Recognition of YhjQ by a nanobody

A protein surface that mixes charged side chains, nonpolar patches and exposed backbone poses a problem of exchange: each polar group that a binder covers gives up water and needs a partner in return. The site considered here, on the cellulose synthase operon protein YhjQ from Photobacterium, spreads such a mixture across helices, strands and loops. All structures and binding outcomes below are computed, and none comes from experiment.

Target sequence: MKRVAIVSLRGGAGSNTVTANLAQSLVHVQKDVLVVDADPVNVLRLHLGMPFSDTDGWASRICAAGDWHASGLESPHGVAFLPFGQLNQPLLKRFIAQREASLSELFSSLTRVKRGEEREHWQLYHLVLSDLQWLTELNPSDQFDLVLVVLMPDAISYSLLQHHMGRFEAFADTDHQAPLKFVLNQFQPETELSRDFMLVMKNELGSQLSPVVLHRDMALMDSVANLTTVQHYSPGSQAARDYQSLALWCIALLSSN

Starting nanobody: EVQLVESGGGLVQPGRSLTLSCAASGFSLSRVAMGWYRQAPGKQRELVAAIFGRFTGYADSVKGRFTISRDNAKNSIYLQMNSLRPEDTALYYCARSDRSDPTGPGVWGQGTQVTVSS

Backbone model:
């Protein structure tokens, strides 16, 4: 089993888009994939084909003392997922206070039954940046295999990277062994600003920056508007190629024995 | 009409195994969460195992002993129960999710009795 956490460095960096399209690319290379959305914004579900009017999710069921398993779905294209659900303000405040306990309940319960060495199972957790603390508190046997931090090649992301550097260093210094890597999203090769900040990020992050760059591509915006991923909406697009490369890079990175 | 029919219950000795089956009709179970629940006398119903897509989840009391599986061609789910204990004695229900009710699944079968006793 492989477990990957995906977080955004800032709002608007696109970690929900990254999570959904990475999941679909892993399915295309014969992995069994579960996506867990722990972002209260509750928008990742749209990439996976969930109707706007369906607001059910694992967090809303936990808050109602119900069975969170019952919120699980499979996308039309083979991605299993647990949507966060919609919480009103009072329930959201309650959930925030018990967030780590709720994540731990979910995490401890999520197992795959192996049947004759079938496909490798992957779990992608779409988390918020503050969940890095929860990851450091996991038992050594339950560690994540990879943490991906999504950022943009811009001044705001660079400033926030500097502001949070101590947090990333503290994560790296824990007893757990999950590598932390960064992925540039919304790259615009035609703009000097985007190219310049890519070089700045490469210099600052070195080997912690993924060699895979995710381009800004209208195909991603069009795909979510059609409640699907880019691999199905526009398989010939730059974005579809980017997410194929990202999936292969994640597989290679986590295949080290 | 939506129906769930459980079968495979019975009386077994401790340490033995049993397989429960649940046949669904009136809907396809392939894309929704399905689950096994149990109710012991005087107790509330509790989740035993759930399945959605290729993913499975288990209650701590049965993890490592019980296995949920799905056969889409037969529109059925199964519960393989190994190393049975007296505390596993209960009425076992198959259930499908009702996405409009966050307090539980909305569609239940009639149940099949499992009794673990010497």
């Amino acid at each position: 089993m492989k477990r990957v956490a995906i977080v955004s460095l800032r709002g608007g960096a696109g970690s929900n888009t990254v999570t959904a399209n990475l999941a679909q690319s892993l399915v295309h290379v014969q992995k069994d994939v579960l996506v867990v959305d722990a972002d209260p914004v509750n928008v990742l579900r749209l990439h996976l084909g969930m109707p706007f009017s369906d607001t059910d999710g694992w967090a809303s069921r936990i808050c109602a003392a119900g069975d969170w398993h019952a919120s699980g779905l499979e996308s039309p294209h083979g991605v299993a997922f647990l949507p966060f659900g919609q919480l009103n303000q009072p329930l959201l405040k309650r959930f925030i206070a018990q967030r780590e306990a709720s994540l731990s309940e979910l995490f401890s319960s999520l197992t795959r039954v192996k049947r004759g060495e079938e496909r490798e199972h992957w779990q992608l957790y779409h988390l918020v940046l503050s969940d890095l603390q929860w990851l450091t508190e996991l038992n050594p046997s339950d560690q994540f295999d990879l943490v991906l931090v999504v950022l943009m090649p811009d001044a705001i992301s660079y400033s926030l990277l500097q502001h949070h550097m101590g947090r990333f260093e503290a994560f790296a210094d824990t007893d757990h062994q999950a590598p932390l890597k960064f992925v540039l999203n919304q790259f615009q090769p035609e703009t000097e600003l985007s190219r310049d900040f890519m070089l700045v990020m490469k210099n600052e992050l070195g080997s912690q920056l993924s060699p895979v760059v995710l381009h800004r591509d209208m195909a991603l915006m069009d795909s979510v508007a059609n409640l699907t991923t880019v691999q199905h909406y526009s398989p010939g697009s730059q974005a579809a190629r980017d997410y194929q490369s990202l999936a292969l890079w994640c597989i290679a990175l986590l295949s080290s024995n | 009409e939506v129906q769930l029919v459980e079968s495979g219950g019975g009386l077994v000795q401790p340490g033995r195994s049993l397989t429960l089956s649940c046949a669904a009709s009136g809907f396809s179970l392939s894309r929704v969460a399905m689950g096994w629940y149990r109710q012991a006398p005087g107790k509330q119903r509790e989740l035993v195992a759930a399945i959605f897509g290729r993913f499975t989840g288990y209650a701590d009391s049965v993890k490592g002993r019980f296995t949920i599986s799905r056969d889409n061609a037969k529109n059925s789910i199964y519960l393989q129960m190994n190393s049975l204990r007296p505390e596993d004695t209960a009425l076992y229900y198959c259930a499908r999710s009702d996405r409009s009710d966050p307090t539980g699944p909305g569609v239940w079968g009639q149940g099949t009795q499992v009794t673990v006793s010497s």

Residues are numbered sequentially along each chain, without an antibody numbering scheme. Initially, the nanobody's CDR1 loop meets the backbone of target Glu74, CDR2 covers target Leu34 and Leu82, and CDR3 reaches target Asp56 and Arg61. Each mutant is made from and compared with the reference, the best design so far.

1. The P105Y mutant is predicted to bind more tightly than the starting nanobody and becomes the reference. Neither proline nor tyrosine makes a persistent target contact at this CDR3 position, so the contacts do not explain the gain. Releasing proline's backbone constraint may help the loop settle.

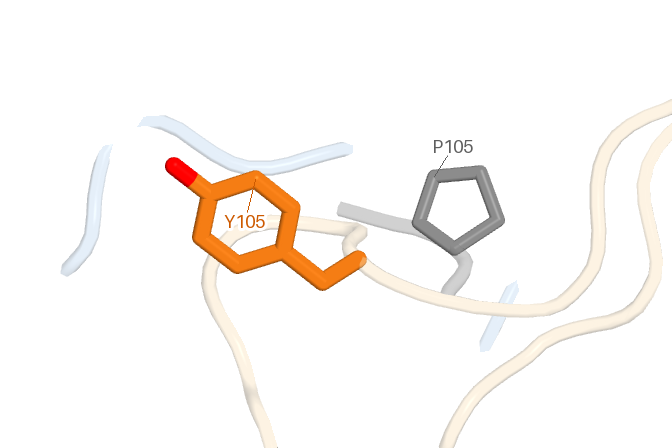
P105Y, with the old binder laid onto the new pose, the old side chain gray and the new one orange; target residues, blue in close-ups, are too distant to appear here. Dashes in these pictures mark polar contacts in a single prediction; the description keeps to bonds found in a majority of the models.

2. Together, the CDR2 edits A50D and R54G leave predicted binding about the same, and the reference stands. Asp50 keeps alanine's contact with target His69 and adds a hydrogen bond to it. Gly54 gives up arginine's salt bridge to target Asp32, but also removes a positive charge near target Arg119. These gains and losses may cancel.

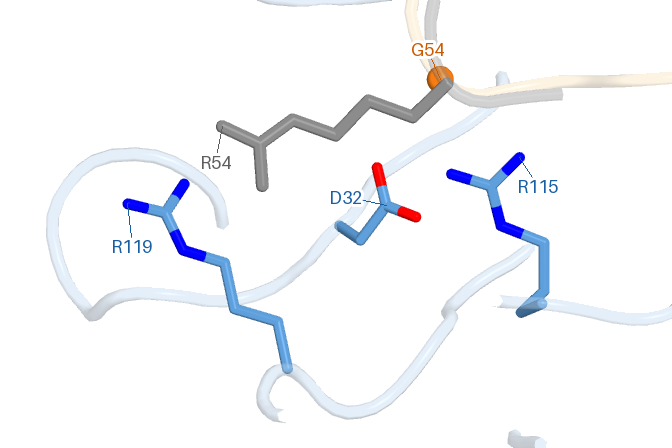
R54G, with target Asp32, Arg115 and Arg119.

3. With G53P and G57V, also in CDR2, the nanobody is predicted to bind better, and both edits are carried forward. The glycines only grazed the target, whereas Pro53 rests against target Leu73 and Glu74, and Val57 against target Trp68. Binder Phe52 shifts toward target Trp68 and His69, and binder Tyr105 now hydrogen-bonds to that histidine. Added nonpolar contact is a plausible cause, although this mutant cannot separate the two edits.

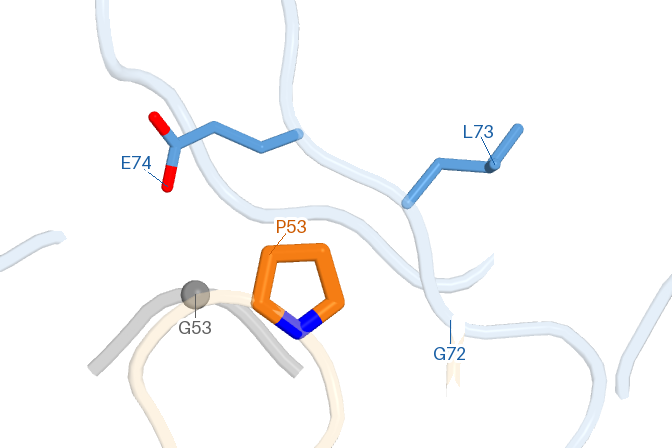
G53P, with target Gly72, Leu73 and Glu74.

4. Combining R31I in CDR1 with Y105V in CDR3 gives a mutant predicted to bind far more weakly. In the reference, Arg31 lies against target Pro76, while Tyr105 covers target His69 and Ala70 and supplies its hydrogen bond. The mutant cannot be placed reliably on the target, so its contacts are unknown, and neither edit can be blamed alone.

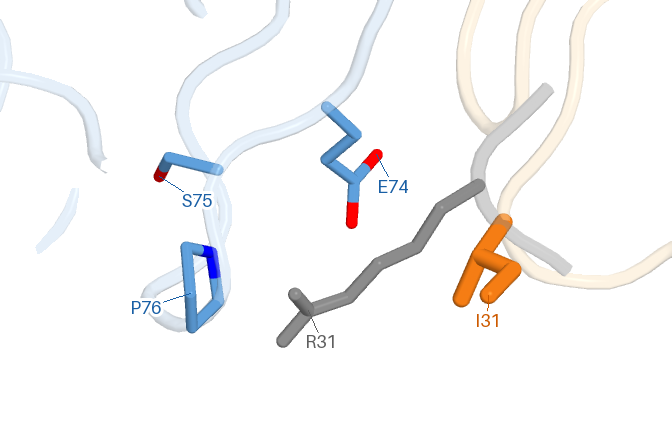
R31I, with target Glu74, Ser75 and Pro76.

5. The pair R31K and G104R is predicted to bind worse. Lys31 preserves the positive charge but loses arginine's contact with target Pro76. In CDR3, the backbone hydrogen bond from Gly104 to target Arg61 disappears, and Arg104 merely brushes that like-charged residue. Either loss could account for the result.

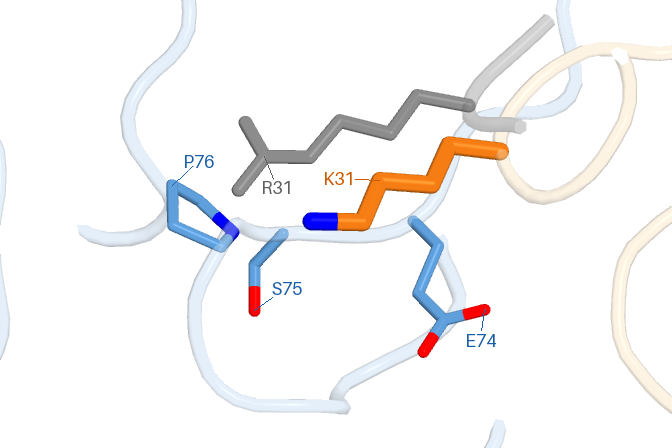
R31K, with target Glu74, Ser75 and Pro76.

6. R99W, in CDR3, is predicted to bind much more weakly. Arg99 formed salt bridges with target Asp54 and Asp56 and a hydrogen bond to the backbone of target Ser71. Tryptophan lies against both aspartates without those bonds, and binder Pro102 loses contact with target Arg61. A bulky ring may shield the carboxylates from water while offering little in return.

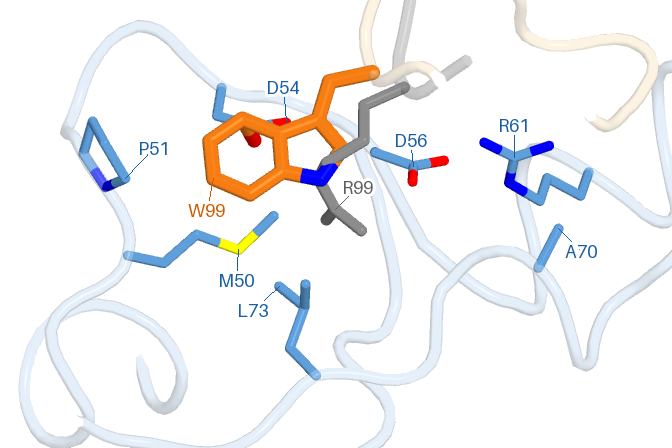
R99W, with surrounding target residues including Asp54, Asp56, Arg61 and Leu73.

7. The single edit Y105I yields a nanobody predicted to bind far worse. No dependable model of the complex emerges, but isoleucine has neither the flat ring that lay over target His69 and Ala70 nor a group able to hydrogen-bond to the histidine. Hydrophobic bulk alone appears insufficient here.

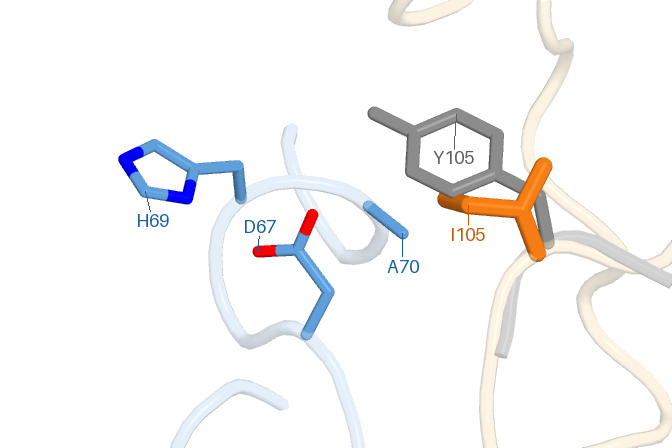
Y105I, with target Asp67, His69 and Ala70.

8. Y105H is predicted to bind much more weakly, and its placement on the target is again uncertain. Histidine is aromatic and can form hydrogen bonds, but it is shorter and more polar than tyrosine. The position may need both tyrosine's ring and the reach of its hydroxyl toward target His69.

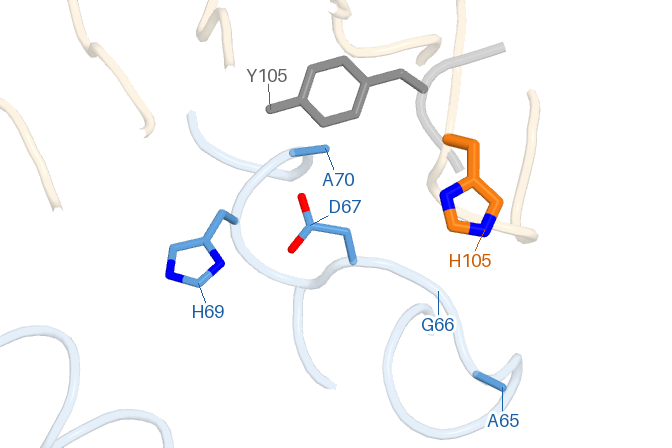
Y105H, with target Ala65, Gly66, Asp67, His69 and Ala70.

9. The R99G mutant is predicted to bind more tightly and becomes the reference. Glycine surrenders the salt bridges to target Asp54 and Asp56 and keeps only glancing contact, while CDR2 gains contacts with target Asp32, Gly72 and Leu110 and loses one with Leu34. Exposed salt bridges often repay little of the cost of desolvating and ordering a long side chain. Taken with R99W, the result suggests that room or flexibility matters more here than charge pairing.

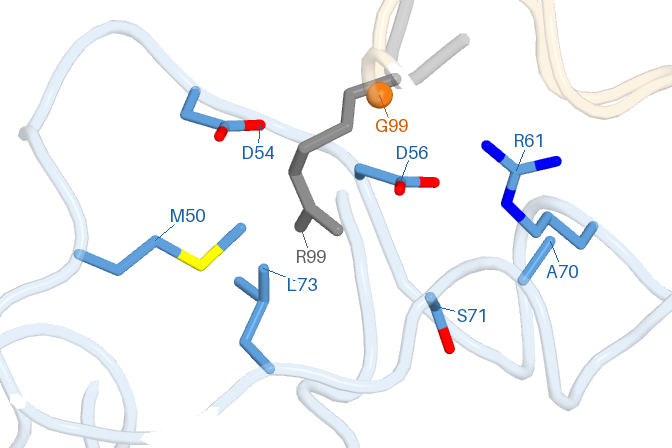
R99G, with surrounding target residues including Asp54, Asp56, Arg61 and Ser71.

10. A mutant carrying F52T in CDR2 and P102W in CDR3 is predicted to bind far worse. In the reference, Phe52 sits among target Trp68, His69, Leu110 and Val113, and Pro102 meets target Arg61 and Ala64. Threonine may underfill the first space and tryptophan may crowd the second, but without a trustworthy pose or separate mutants the cause remains open.

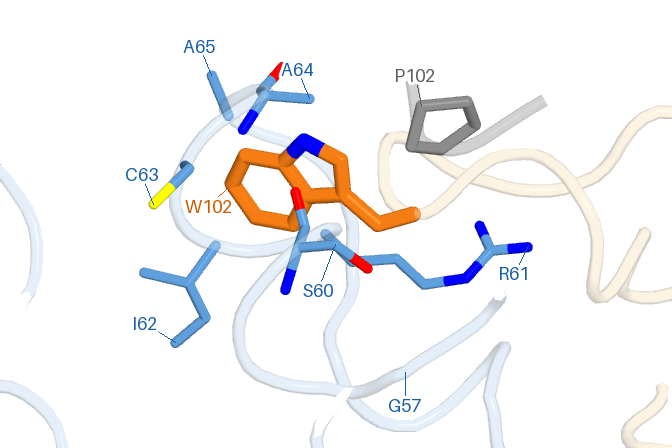
P102W, with the mutant laid onto the reference pose beside target residues including Ser60, Arg61 and Ala64.

11. With S97F in CDR3, the nanobody is predicted to bind much more weakly. Ser97 touches target Ala70 and hydrogen-bonds to its backbone. A phenyl ring cannot make that bond and probably needs more room than is available, although the modelled complex is too uncertain to confirm this.

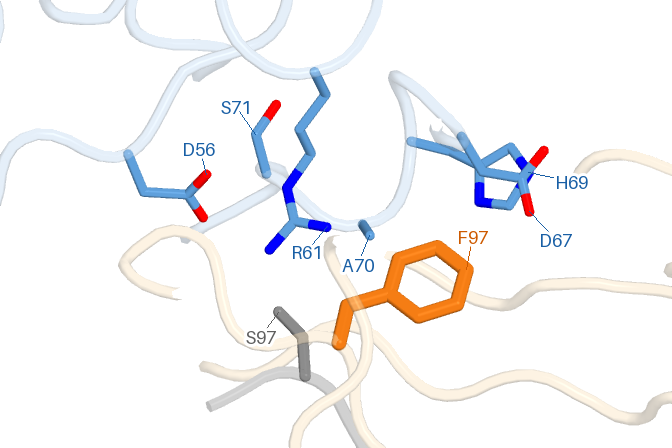
S97F, with the mutant laid onto the reference pose beside target residues including His69, Ala70 and Ser71.

12. P53G, which restores the starting residue, is predicted to bind better and is carried forward. Proline's close contact with target Gly72, Leu73 and Glu74 is largely lost, but binder Ala33 now meets target Gly72, and binder Phe55 meets target Val33. Glycine may let its neighbours seat more comfortably. This points to Val57 as the useful edit in mutant 3, though the intervening R99G prevents a clean comparison.

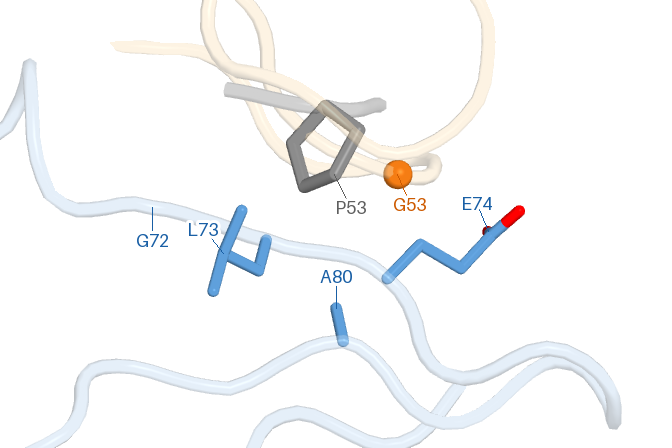
P53G, with target Gly72, Leu73, Glu74 and Ala80.

13. The combination of A33V in CDR1 and D98K in CDR3 is predicted to bind far worse. Asp98 had no lasting target contact, whereas Lys98 forms a salt bridge with target Asp56 but approaches the positive target Arg61. Val33 adds contact with target His69 yet loses alanine's backbone hydrogen bond to target Gly72. The bonds from binder Arg31 and Ser97 to the target backbone also vanish, and these losses probably outweigh the new contacts.

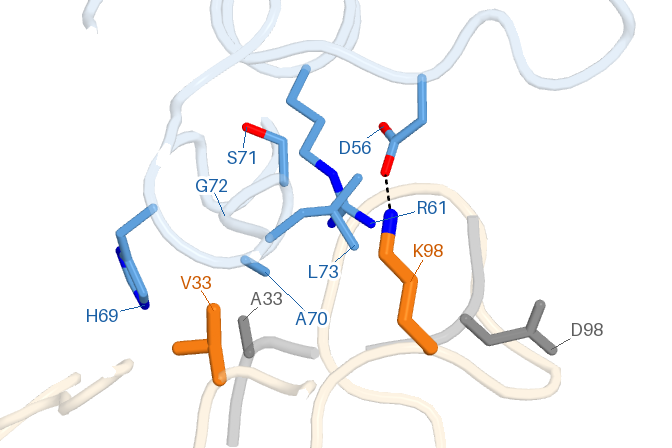
A33V and D98K, with target residues including Asp56, Arg61, His69 and Gly72.

14. F52Y is predicted to bind much more weakly, leaving the reference unchanged. Tyrosine keeps phenylalanine's contacts with target Leu34, Gly72 and Leu82 and adds a hydrogen bond to target His69. However, binder Leu47 and Ala50 lose contact with that histidine. Accommodating the hydroxyl seems to disturb more than the new bond repays.

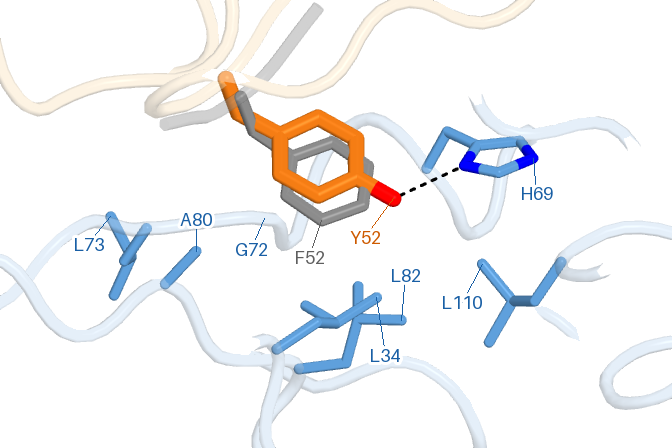
F52Y, with target residues including Leu34, His69, Gly72 and Leu82.

The best design of the series is mutant 12, which differs from the start by G57V, R99G and P105Y. It is predicted to bind far more tightly than the starting nanobody, and its interface is modelled with confidence.

Final nanobody: EVQLVESGGGLVQPGRSLTLSCAASGFSLSRVAMGWYRQAPGKQRELVAAIFGRFTVYADSVKGRFTISRDNAKNSIYLQMNSLRPEDTALYYCARSDGSDPTGYGVWGQGTQVTVSS

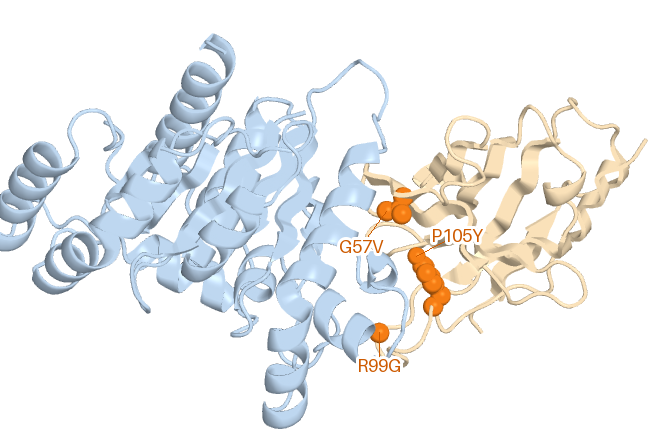
The whole final complex, with the target pale blue, the binder pale orange and the side chains that differ from the start shown as orange spheres.

The predictions favor a binder that fits closely around target Trp68, His69 and Ala70. Binder Tyr105 supplies a ring and a hydrogen bond there, supported by nonpolar Leu47, Ala50 and Val57. Binder Phe52 and Phe55 cover the hydrophobic patch around target Leu34. Binder Arg31, Ala33 and Ser97 hydrogen-bond to the target backbone, an arrangement that appears to suit small side chains at 33 and 97, while the CDR3 backbone engages target Arg61.

Glycine is favored at binder positions 53 and 99, even at the expense of direct contacts. The predictions disfavor large rings at 97 and 99, a hydroxyl on the ring at 52, and isoleucine or histidine at 105. At this site, an added salt bridge or hydrogen bond is not expected to help if it unsettles the surrounding fit.